Student: The target is XisI protein, with this sequence: MEKIKQYQQIIASTLKEYATSNVPGMEDEVLLDFENNHFQLVTVGWNDGKYLFLPLFHLDIKPDGKIWLMVNNTDVRIAEVLVTKGVPRMDIVLGFQPQAIREYSDYAAA

The starting binder is a nanobody, numbered sequentially like the target: QVQLQESGGGLVQAGGSLRLSCAASGNNFRLYSMGWYRQAPGKEREFVAAILIFDITSYADSVKGRFTISRDNAKNTVYLQMNSLKPEDTAVYYCASLRSGYWGQGTQVTVSS

In silico complex, binder last:
């Protein structure tokens, strides 16, 4: 199985696991762009007269095949979830951190 | 491992107030999206209130204007201020983390007429 296609399926299934209906009026939507390797979980809807669009997760697969976590606005440790699903730590980059800080993580710096 | 512990429940007269607390313990846990749910005897658990990222709040229609959810990140605690309580608010109240699925054990609130 090609690594990038494997990672696409792991990301898609993971985002679907966390797409829930927790809050009335808000809907969790999984956005999957397999062609350009952009993957997002968002919550959208009306809340108290305001229309909200709140990104929860955003992940990219880069051309080198590594998964970049660009947004995590949750208490879920999604990088560790990916590891439990078979993604090596050195194929995961915490893209929301400055590069200098990434040198001290358990994941790839780039 | 995260533990959620509710407190502040009790018996109160209709029209009274209570403040529930939900203290989270566990390393590196952040209170991103937290909720309060309640379950009365013989009924399904129902949504009460949530506090989301950026302190955005949401409430069930039955409690709007009477209940206020808040959070204190320094104390790692979420609160539910319950005012103008009614007998139909009687239930076990549960605190939960909305995305990671942790639940407290619940605190009983009883509102007498």
């Amino acid at each position: 199985m090609e690594k990038i296609k494997q990672y696409q399926q792991i990301i898609a299934s993971t985002l679907k696991e966390y797409a829930t209906s927790n809050v009335p009026g808000m809907e969790d939507e999984v956005l999957l762009d397999f062609e350009n390797n952009h993957f997002q979980l968002v919550t959208v809807g009306w809340n108290d007269g305001k229309y909200l669009f709140l990104p929860l997760f955003h992940l990219d697969i880069k051309p080198d095949g590594k998964i970049w976590l660009m947004v995590n606005n949750t208490d879920v440790r999604i990088a560790e979830v990916l590891v439990t699903k078979g993604v090596p730590r050195m194929d995961i980059v915490l893209g929301f951190q400055p590069q200098a800080i990434r040198e001290y993580s358990d994941y790839a710096a780039a | 491992q995260v533990q959620l512990q509710e407190s502040g429940g009790g018996l109160v007269q209709a029209g009274g107030s209570l403040r529930l607390s939900c203290a989270a313990s566990g390393n590196n846990f952040r209170l991103y999206s937290m909720g309060w749910y309640r379950q009365a005897p013989g009924k399904e658990r129902e949504f009460v209130a949530a506090i989301l990222i950026f302190d955005i709040t949401s409430y069930a229609d039955s409690v709007k204007g009477r209940f206020t959810i808040s959070r204190d990140n320094a104390k790692n605690t979420v609160y539910l201020q319950m005012n103008s309580l009614k007998p139909e608010d009687t239930a076990v109240y549960y605190c939960a983390s909305l995305r990671s699925g942790y639940w407290g054990q619940g605190t009983q609130v009883t509102v007498s007429s």

Tutor: Every structure and outcome here is a computed prediction, not a measurement, and real binding may differ.

Student: The first trial makes the binder mutations p.Asn28His and p.Thr57Ser. Asn28 grazes target Arg77, and Thr57's backbone hydrogen-bonds to target Asn47. Is the variant at least as good as the start?

Tutor: No, it is predicted to fall short, so the start remains the working design. No reliable bound arrangement emerges, and since serine could make the same backbone bond, the cause is unclear.

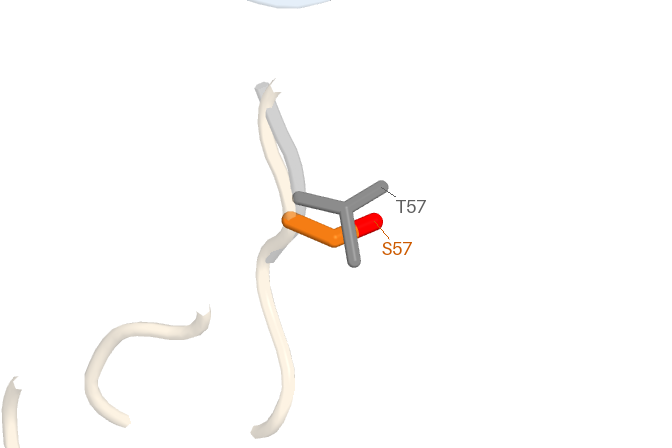
The p.Thr57Ser site, with the old side chain gray and the new one orange; target residues, blue in close-ups, are too distant to appear. Throughout, dashed lines are the polar contacts of just the one model drawn; the text follows the consensus of the predictions, so the two can differ.

Student: Would you expect p.Phe29Leu with p.Phe54Ile to destabilise the complex? Phe29 rests against target Asp75, while Phe54 just brushes target Leu54.

Tutor: Yes, it is likely to be greatly destabilised, and the binder's placement becomes uncertain. Losing a broad aromatic surface may matter, but either mutation could be responsible.

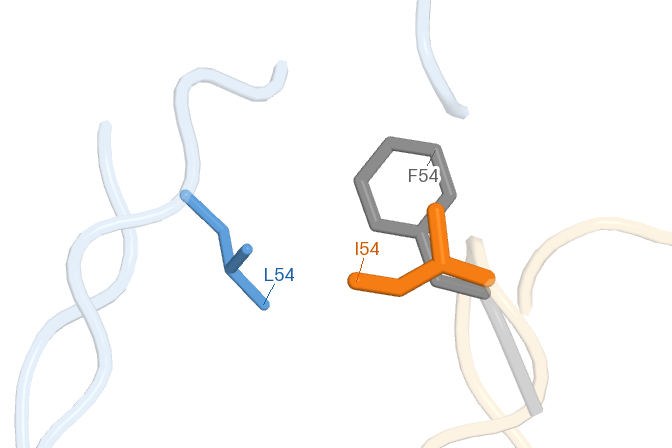
The p.Phe54Ile mutation beside target Leu54.

Student: Next is p.Arg99Tyr. Arg99, in CDR3, forms a salt bridge with target Asp28, hydrogen-bonds to the target's Thr20 and Tyr18 backbone, and lies against its Leu56 and Thr74. Briefly, how does binding change?

Tutor: The mutation boosts predicted binding and enters the working design. Tyr99 hydrogen-bonds to target Asp28 and sits against both it and target Leu56. Elsewhere, binder Phe54 gains packing with target Leu54 while binder Ile56 loses it, and binder Tyr37 loses its bond to the target's Asn22 backbone. A ring with a polar tip may suit this partly greasy, partly charged patch better than a flexible cation.

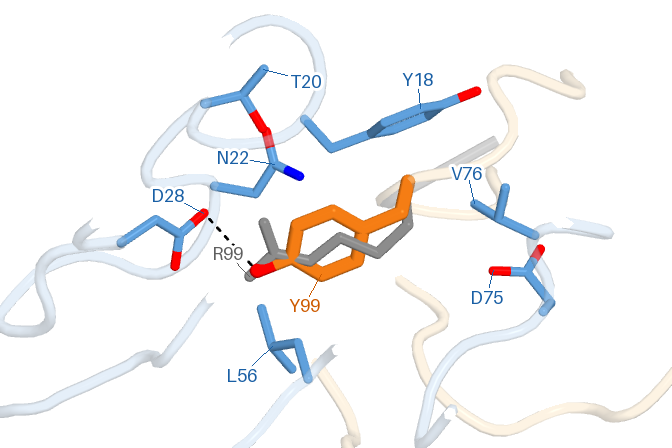
The p.Arg99Tyr mutation among target Tyr18, Thr20, Asp28 and Leu56.

Student: Is p.Phe29Arg with p.Ser100Phe neutral for binding? Phe29 leans on target Asp75, and Ser100 hydrogen-bonds to that aspartate while nestling against it and target Val76.

Tutor: No, the pair is predicted to be highly detrimental, leaving no trustworthy picture of the complex. Phenylalanine lacks serine's hydroxyl and may crowd this target loop, though the arginine could also contribute.

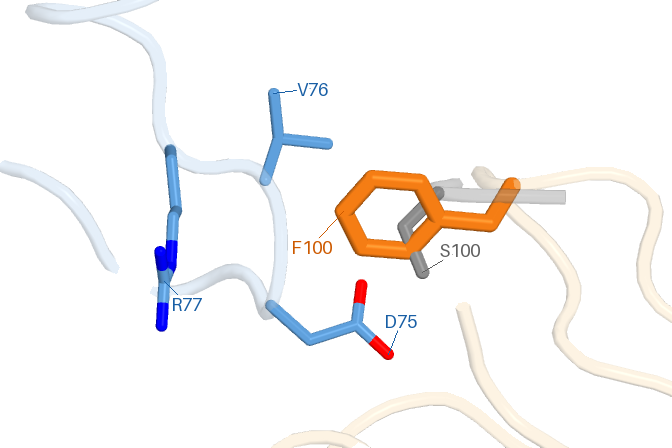
The p.Ser100Phe mutation near target Asp75, Val76 and Arg77.

Student: Tighter or looser after p.Asn27Met, p.Arg30Lys, p.Phe54Leu and p.Leu98Ile? Asn27's backbone bonds to target Arg77, Arg30 skims target Asp75, and Phe54 meets target Leu54. Leu98 touches target Asn22 and bonds to it through the backbone.

Tutor: Much looser, by prediction, with no settled binding position. Several of these swaps look conservative, yet each alters shape or reach. Their effects cannot be separated.

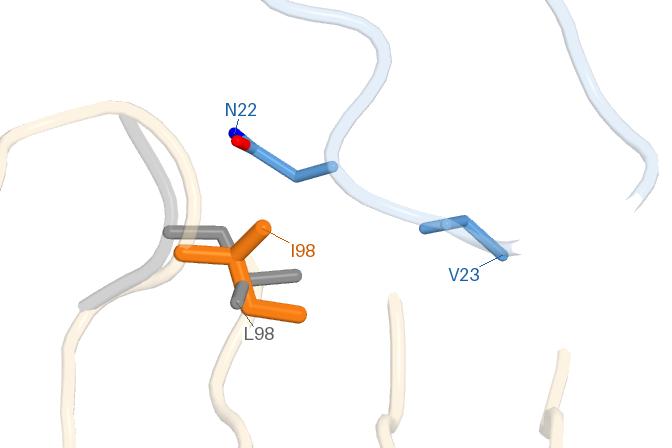
The p.Leu98Ile mutation by target Asn22 and Val23, overlaid on the earlier design's pose.

Student: Take p.Ser33Lys, p.Leu52Ile, p.Phe54Leu and p.Ser58Ala. Phe54 sits against target Leu54. The others make only glancing contacts: Ser33 with target Asn73 and Asp75, binder Leu52 with target Val23 and Leu54, and Ser58 with target Val23, Pro24 and Asn47. Harmful or helpful?

Tutor: Very harmful in the prediction, which cannot place the binder reliably. A long lysine may not fit where serine does, or the lost ring may matter.

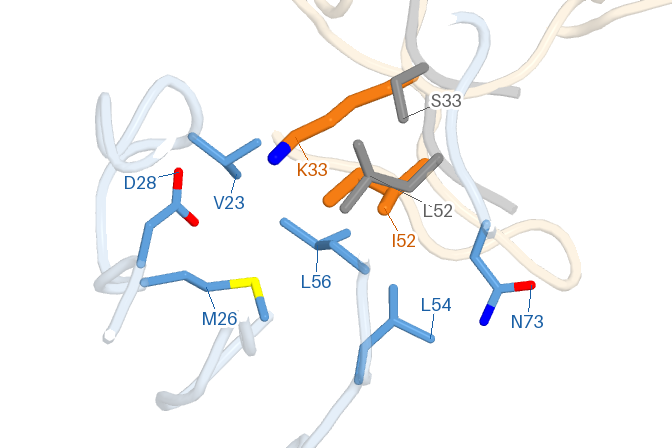
The p.Ser33Lys and p.Leu52Ile mutations on the earlier design's pose, with target Val23, Leu54 and Asn73.

Student: I need something at least as good as the working design. Does p.Thr57Tyr with p.Tyr99Phe clear that bar? Thr57's backbone bonds to target Asn47, while Tyr99 contacts target Leu56 and hydrogen-bonds to target Asp28.

Tutor: No, it is expected to fall far short, and its contacts are unresolved. Phenylalanine has no hydroxyl to offer target Asp28, a plausible cost, but the added bulk at binder position 57 is also a suspect.

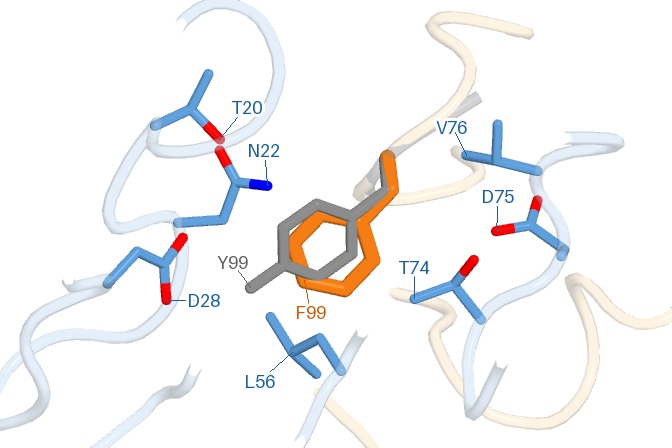
The p.Tyr99Phe mutation near target Asp28, Leu56 and Thr74, superimposed on the earlier design's pose.

Student: Would p.Asn27Ser, p.Ala50Gly, p.Ile53Leu and p.Leu98Tyr destabilise the complex? The Asn27 and Leu98 backbones bond to target Arg77 and Asn22, respectively. Ala50 scarcely reaches target Val23, and Ile53 presses against target Leu54 and Asn73.

Tutor: Yes, severe destabilisation is predicted, without a dependable arrangement to inspect. Glycine might loosen CDR2, or tyrosine might crowd target Asn22, but both are guesses.

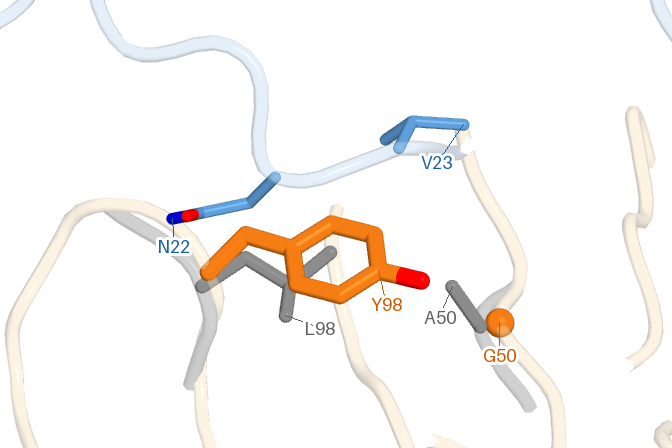
The p.Leu98Tyr and p.Ala50Gly mutations with target Asn22 and Val23.

Student: How do p.Ser33Ala, p.Ile53Asp, p.Ser58Gly and p.Tyr99His change binding? Both serines touch the target only lightly, Ile53 meets target Leu54 and Asn73, and Tyr99 engages target Asp28 and Leu56.

Tutor: They sharply erode predicted binding, and no convincing complex forms. Putting a charge beside the hydrophobic target Leu54 could be costly, and histidine may be too short to reach target Asp28.

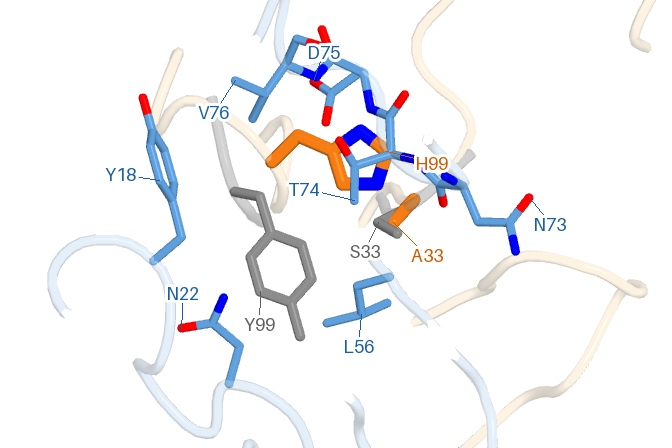
The p.Tyr99His and p.Ser33Ala mutations on the earlier design's pose, near target Tyr18, Leu56, Asn73 and Asp75.

Student: Is p.Leu52Ile alone neutral? Binder Leu52 only brushes target Val23 and Leu54.

Tutor: Yes, it is predicted to be roughly neutral, and it is not carried forward. Ile52 makes the same faint contacts, while binder Ile56 regains packing with target Leu54. Such light contact probably accommodates either isomer.

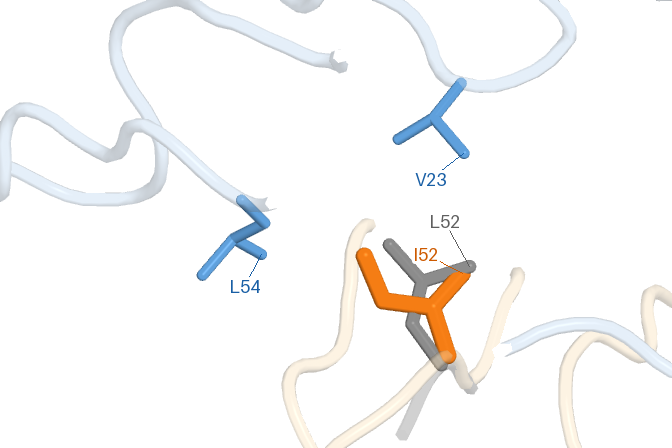
The p.Leu52Ile mutation beside target Val23 and Leu54.

Student: Now consider p.Arg30Phe, p.Leu52His, p.Ile53Thr and p.Ser97Asn. Arg30 and Ser97 graze target Asp75, binder Leu52 skims target Val23 and Leu54, and Ile53 rests on target Leu54 and Asn73. Tighter or looser?

Tutor: Far looser, as modelled, with the binder's position in doubt. More polar side chains may suit target Leu54 poorly, and a positive charge disappears near target Asp75, but no single cause is isolated.

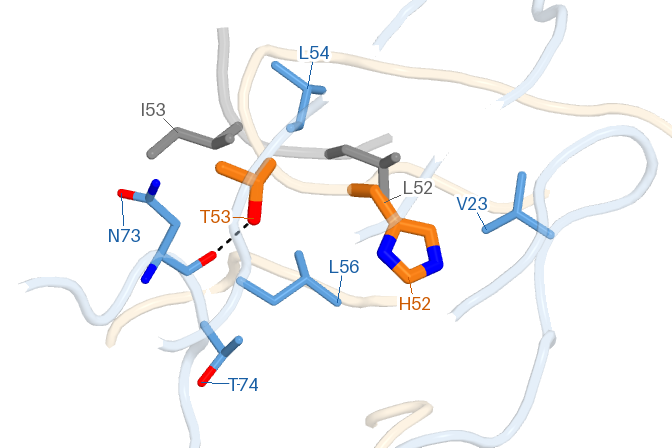
The p.Ile53Thr and p.Leu52His mutations near target Val23, Leu54 and Asn73.

Student: Is p.Ile56Leu harmful or helpful? Binder Ile56 lies against target Leu52.

Tutor: Harmful, according to the prediction, so isoleucine stays. The new leucine still meets target Leu52, so the contacts don't explain the loss. Perhaps this position prefers a side chain that branches next to the backbone.

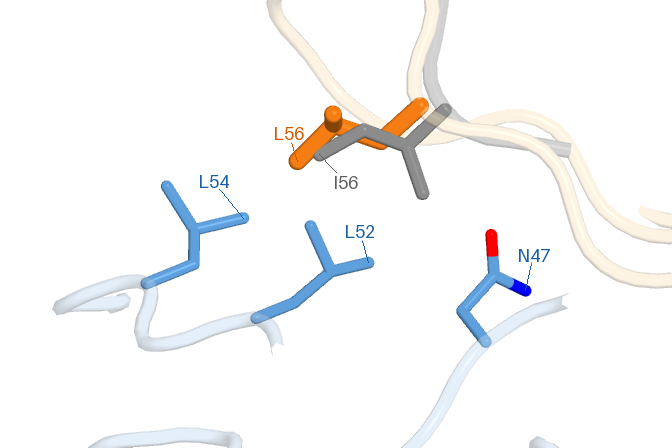
The p.Ile56Leu mutation with target Asn47, Leu52 and Leu54.

Student: Another trial combines p.Phe29Val, p.Tyr32Gln, p.Ile56Val and p.Ser58Val. Phe29 contacts target Asp75, Tyr32 target Asn73 and Thr74, and Ile56 target Leu52. Ser58 grazes target Val23, Pro24 and Asn47. Does this at least match the working design?

Tutor: Yes, it is predicted to surpass it, and all four mutations are kept. Gln32 lies along target Asn73, Thr74 and Asp75, Val56 spans target Leu52 and Leu54, and Val58 settles against target Val23. Val29 has no consistent target contact, and binder Leu98 loses its packing with target Asn22. A better hydrophobic fit in CDR2 may outweigh those losses, but the credit belongs to the whole set.

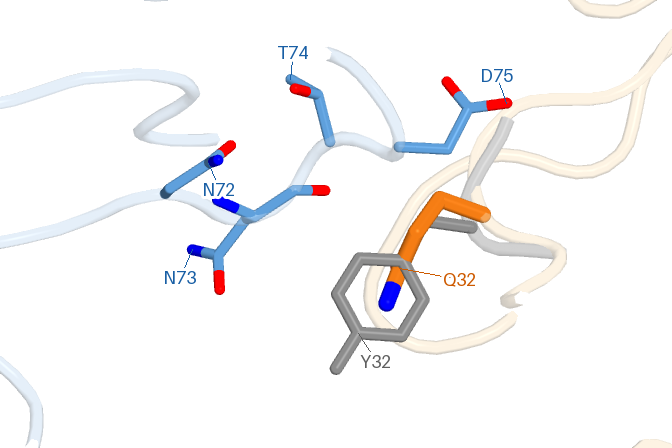
The p.Tyr32Gln mutation alongside target Asn72, Asn73, Thr74 and Asp75.

Student: Would you expect p.Leu52Ile with p.Ile53Ala to destabilise the complex? Binder Leu52 now rests on target Leu54, and Ile53 on target Leu54 and Asn73.

Tutor: No, the complex is predicted to be stabilised, and both join the working design. Ala53 keeps both partners, while Ile52 only skims target Val23 and Leu54. In CDR1, Asn28 now leans on target Arg77, and Arg30 hydrogen-bonds to the target's Asn72 and Val76 backbone. The smaller alanine may let the binder seat more closely. That fits p.Leu52Ile being about neutral alone, although that result comes from a different background.

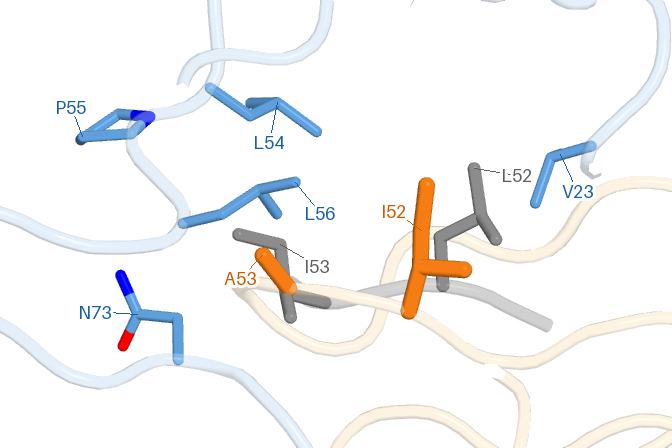
The p.Ile53Ala and p.Leu52Ile mutations among target Val23, Leu54, Pro55 and Asn73.

Student: What do p.Ala53Val and p.Phe54Leu do to binding? Both old residues contact target Leu54 and Asn73, and Phe54 also reaches target Pro55.

Tutor: They greatly erode predicted binding. Val53 keeps alanine's partners, but the new binder leucine hardly reaches target Leu54. Binder Arg30 loses its bonds to target Asn72 and Val76, and binder Ser33 loses packing with target Asp75. Extra bulk, the missing ring or both may shift CDR1 away from that loop.

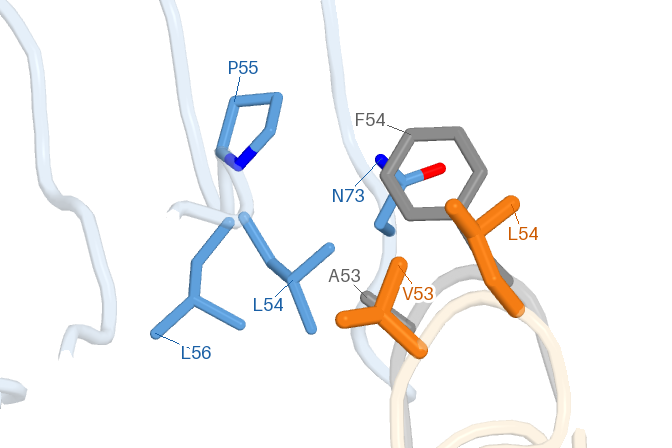
The p.Ala53Val and p.Phe54Leu mutations beside target Leu54, Pro55 and Asn73.

Student: Is p.Val56Pro a neutral change? Val56 sits against target Leu52 and Leu54.

Tutor: No, it is expected to be strongly detrimental, so valine stays. The bound arrangement becomes uncertain. Proline restricts the backbone and removes its amide hydrogen, which may distort CDR2.

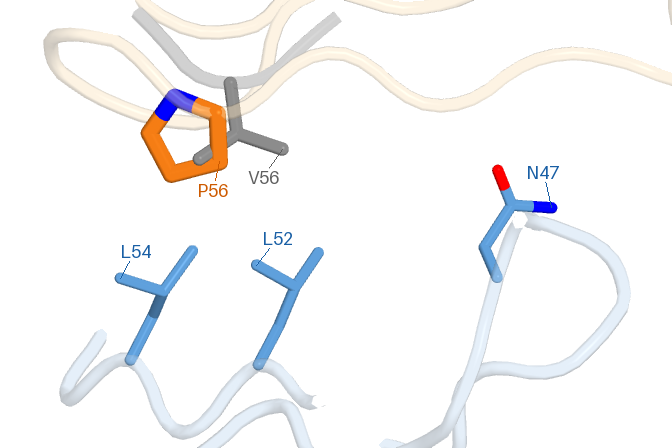
The p.Val56Pro mutation near target Asn47, Leu52 and Leu54.

Student: Which design comes out best overall?

Tutor: The one carrying p.Phe29Val, p.Tyr32Gln, p.Leu52Ile, p.Ile53Ala, p.Ile56Val, p.Ser58Val and p.Arg99Tyr. It is predicted to be far better than the start, with a confidently modelled interface. Its sequence is: QVQLQESGGGLVQAGGSLRLSCAASGNNVRLQSMGWYRQAPGKEREFVAAIIAFDVTVYADSVKGRFTISRDNAKNTVYLQMNSLKPEDTAVYYCASLYSGYWGQGTQVTVSS

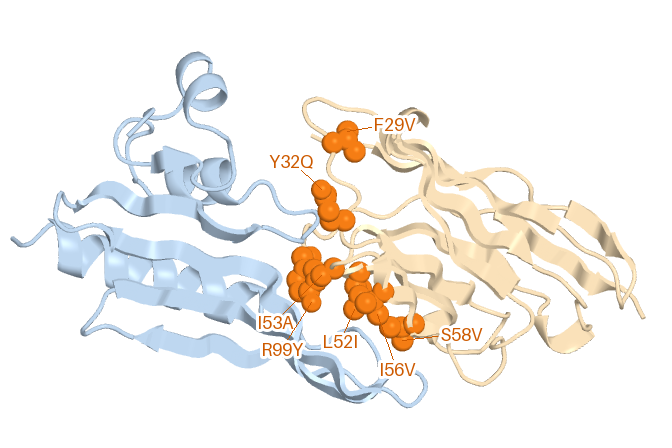
The whole final complex, with the target pale blue, the binder pale orange and side chains that differ from the start as orange spheres.

Student: So what does this target want from a binder?

Tutor: In CDR3, the predictions favor tyrosine at 99, whose ring meets target Tyr18, Leu56 and Thr74 while its hydroxyl bonds to target Asp28. Beside it, the small, polar Ser100 bonds to target Asp75, and Leu98's backbone to target Asn22.

In CDR1, they favor polar side chains along the target loop from Asn72 to Arg77. Arg30 and Ser33 supply hydrogen bonds, and Asn28 and Gln32 add packing.

In CDR2, they favor compact hydrophobic residues and one ring: Ala53 and Phe54 against target Leu54 and Asn73, Val56 across target Leu52 and Leu54, and Val58 on target Val23. Thr57's backbone holds target Asn47, and the binder's framework Phe47 covers target Pro24.

They argue most directly against leucine or proline at binder position 56. More tentatively, since these mutations come only in combinations, they disfavor enlarging Ala53 or making it polar, removing the Phe54 ring or the Tyr99 hydroxyl, and putting a bulky residue in place of Ser100.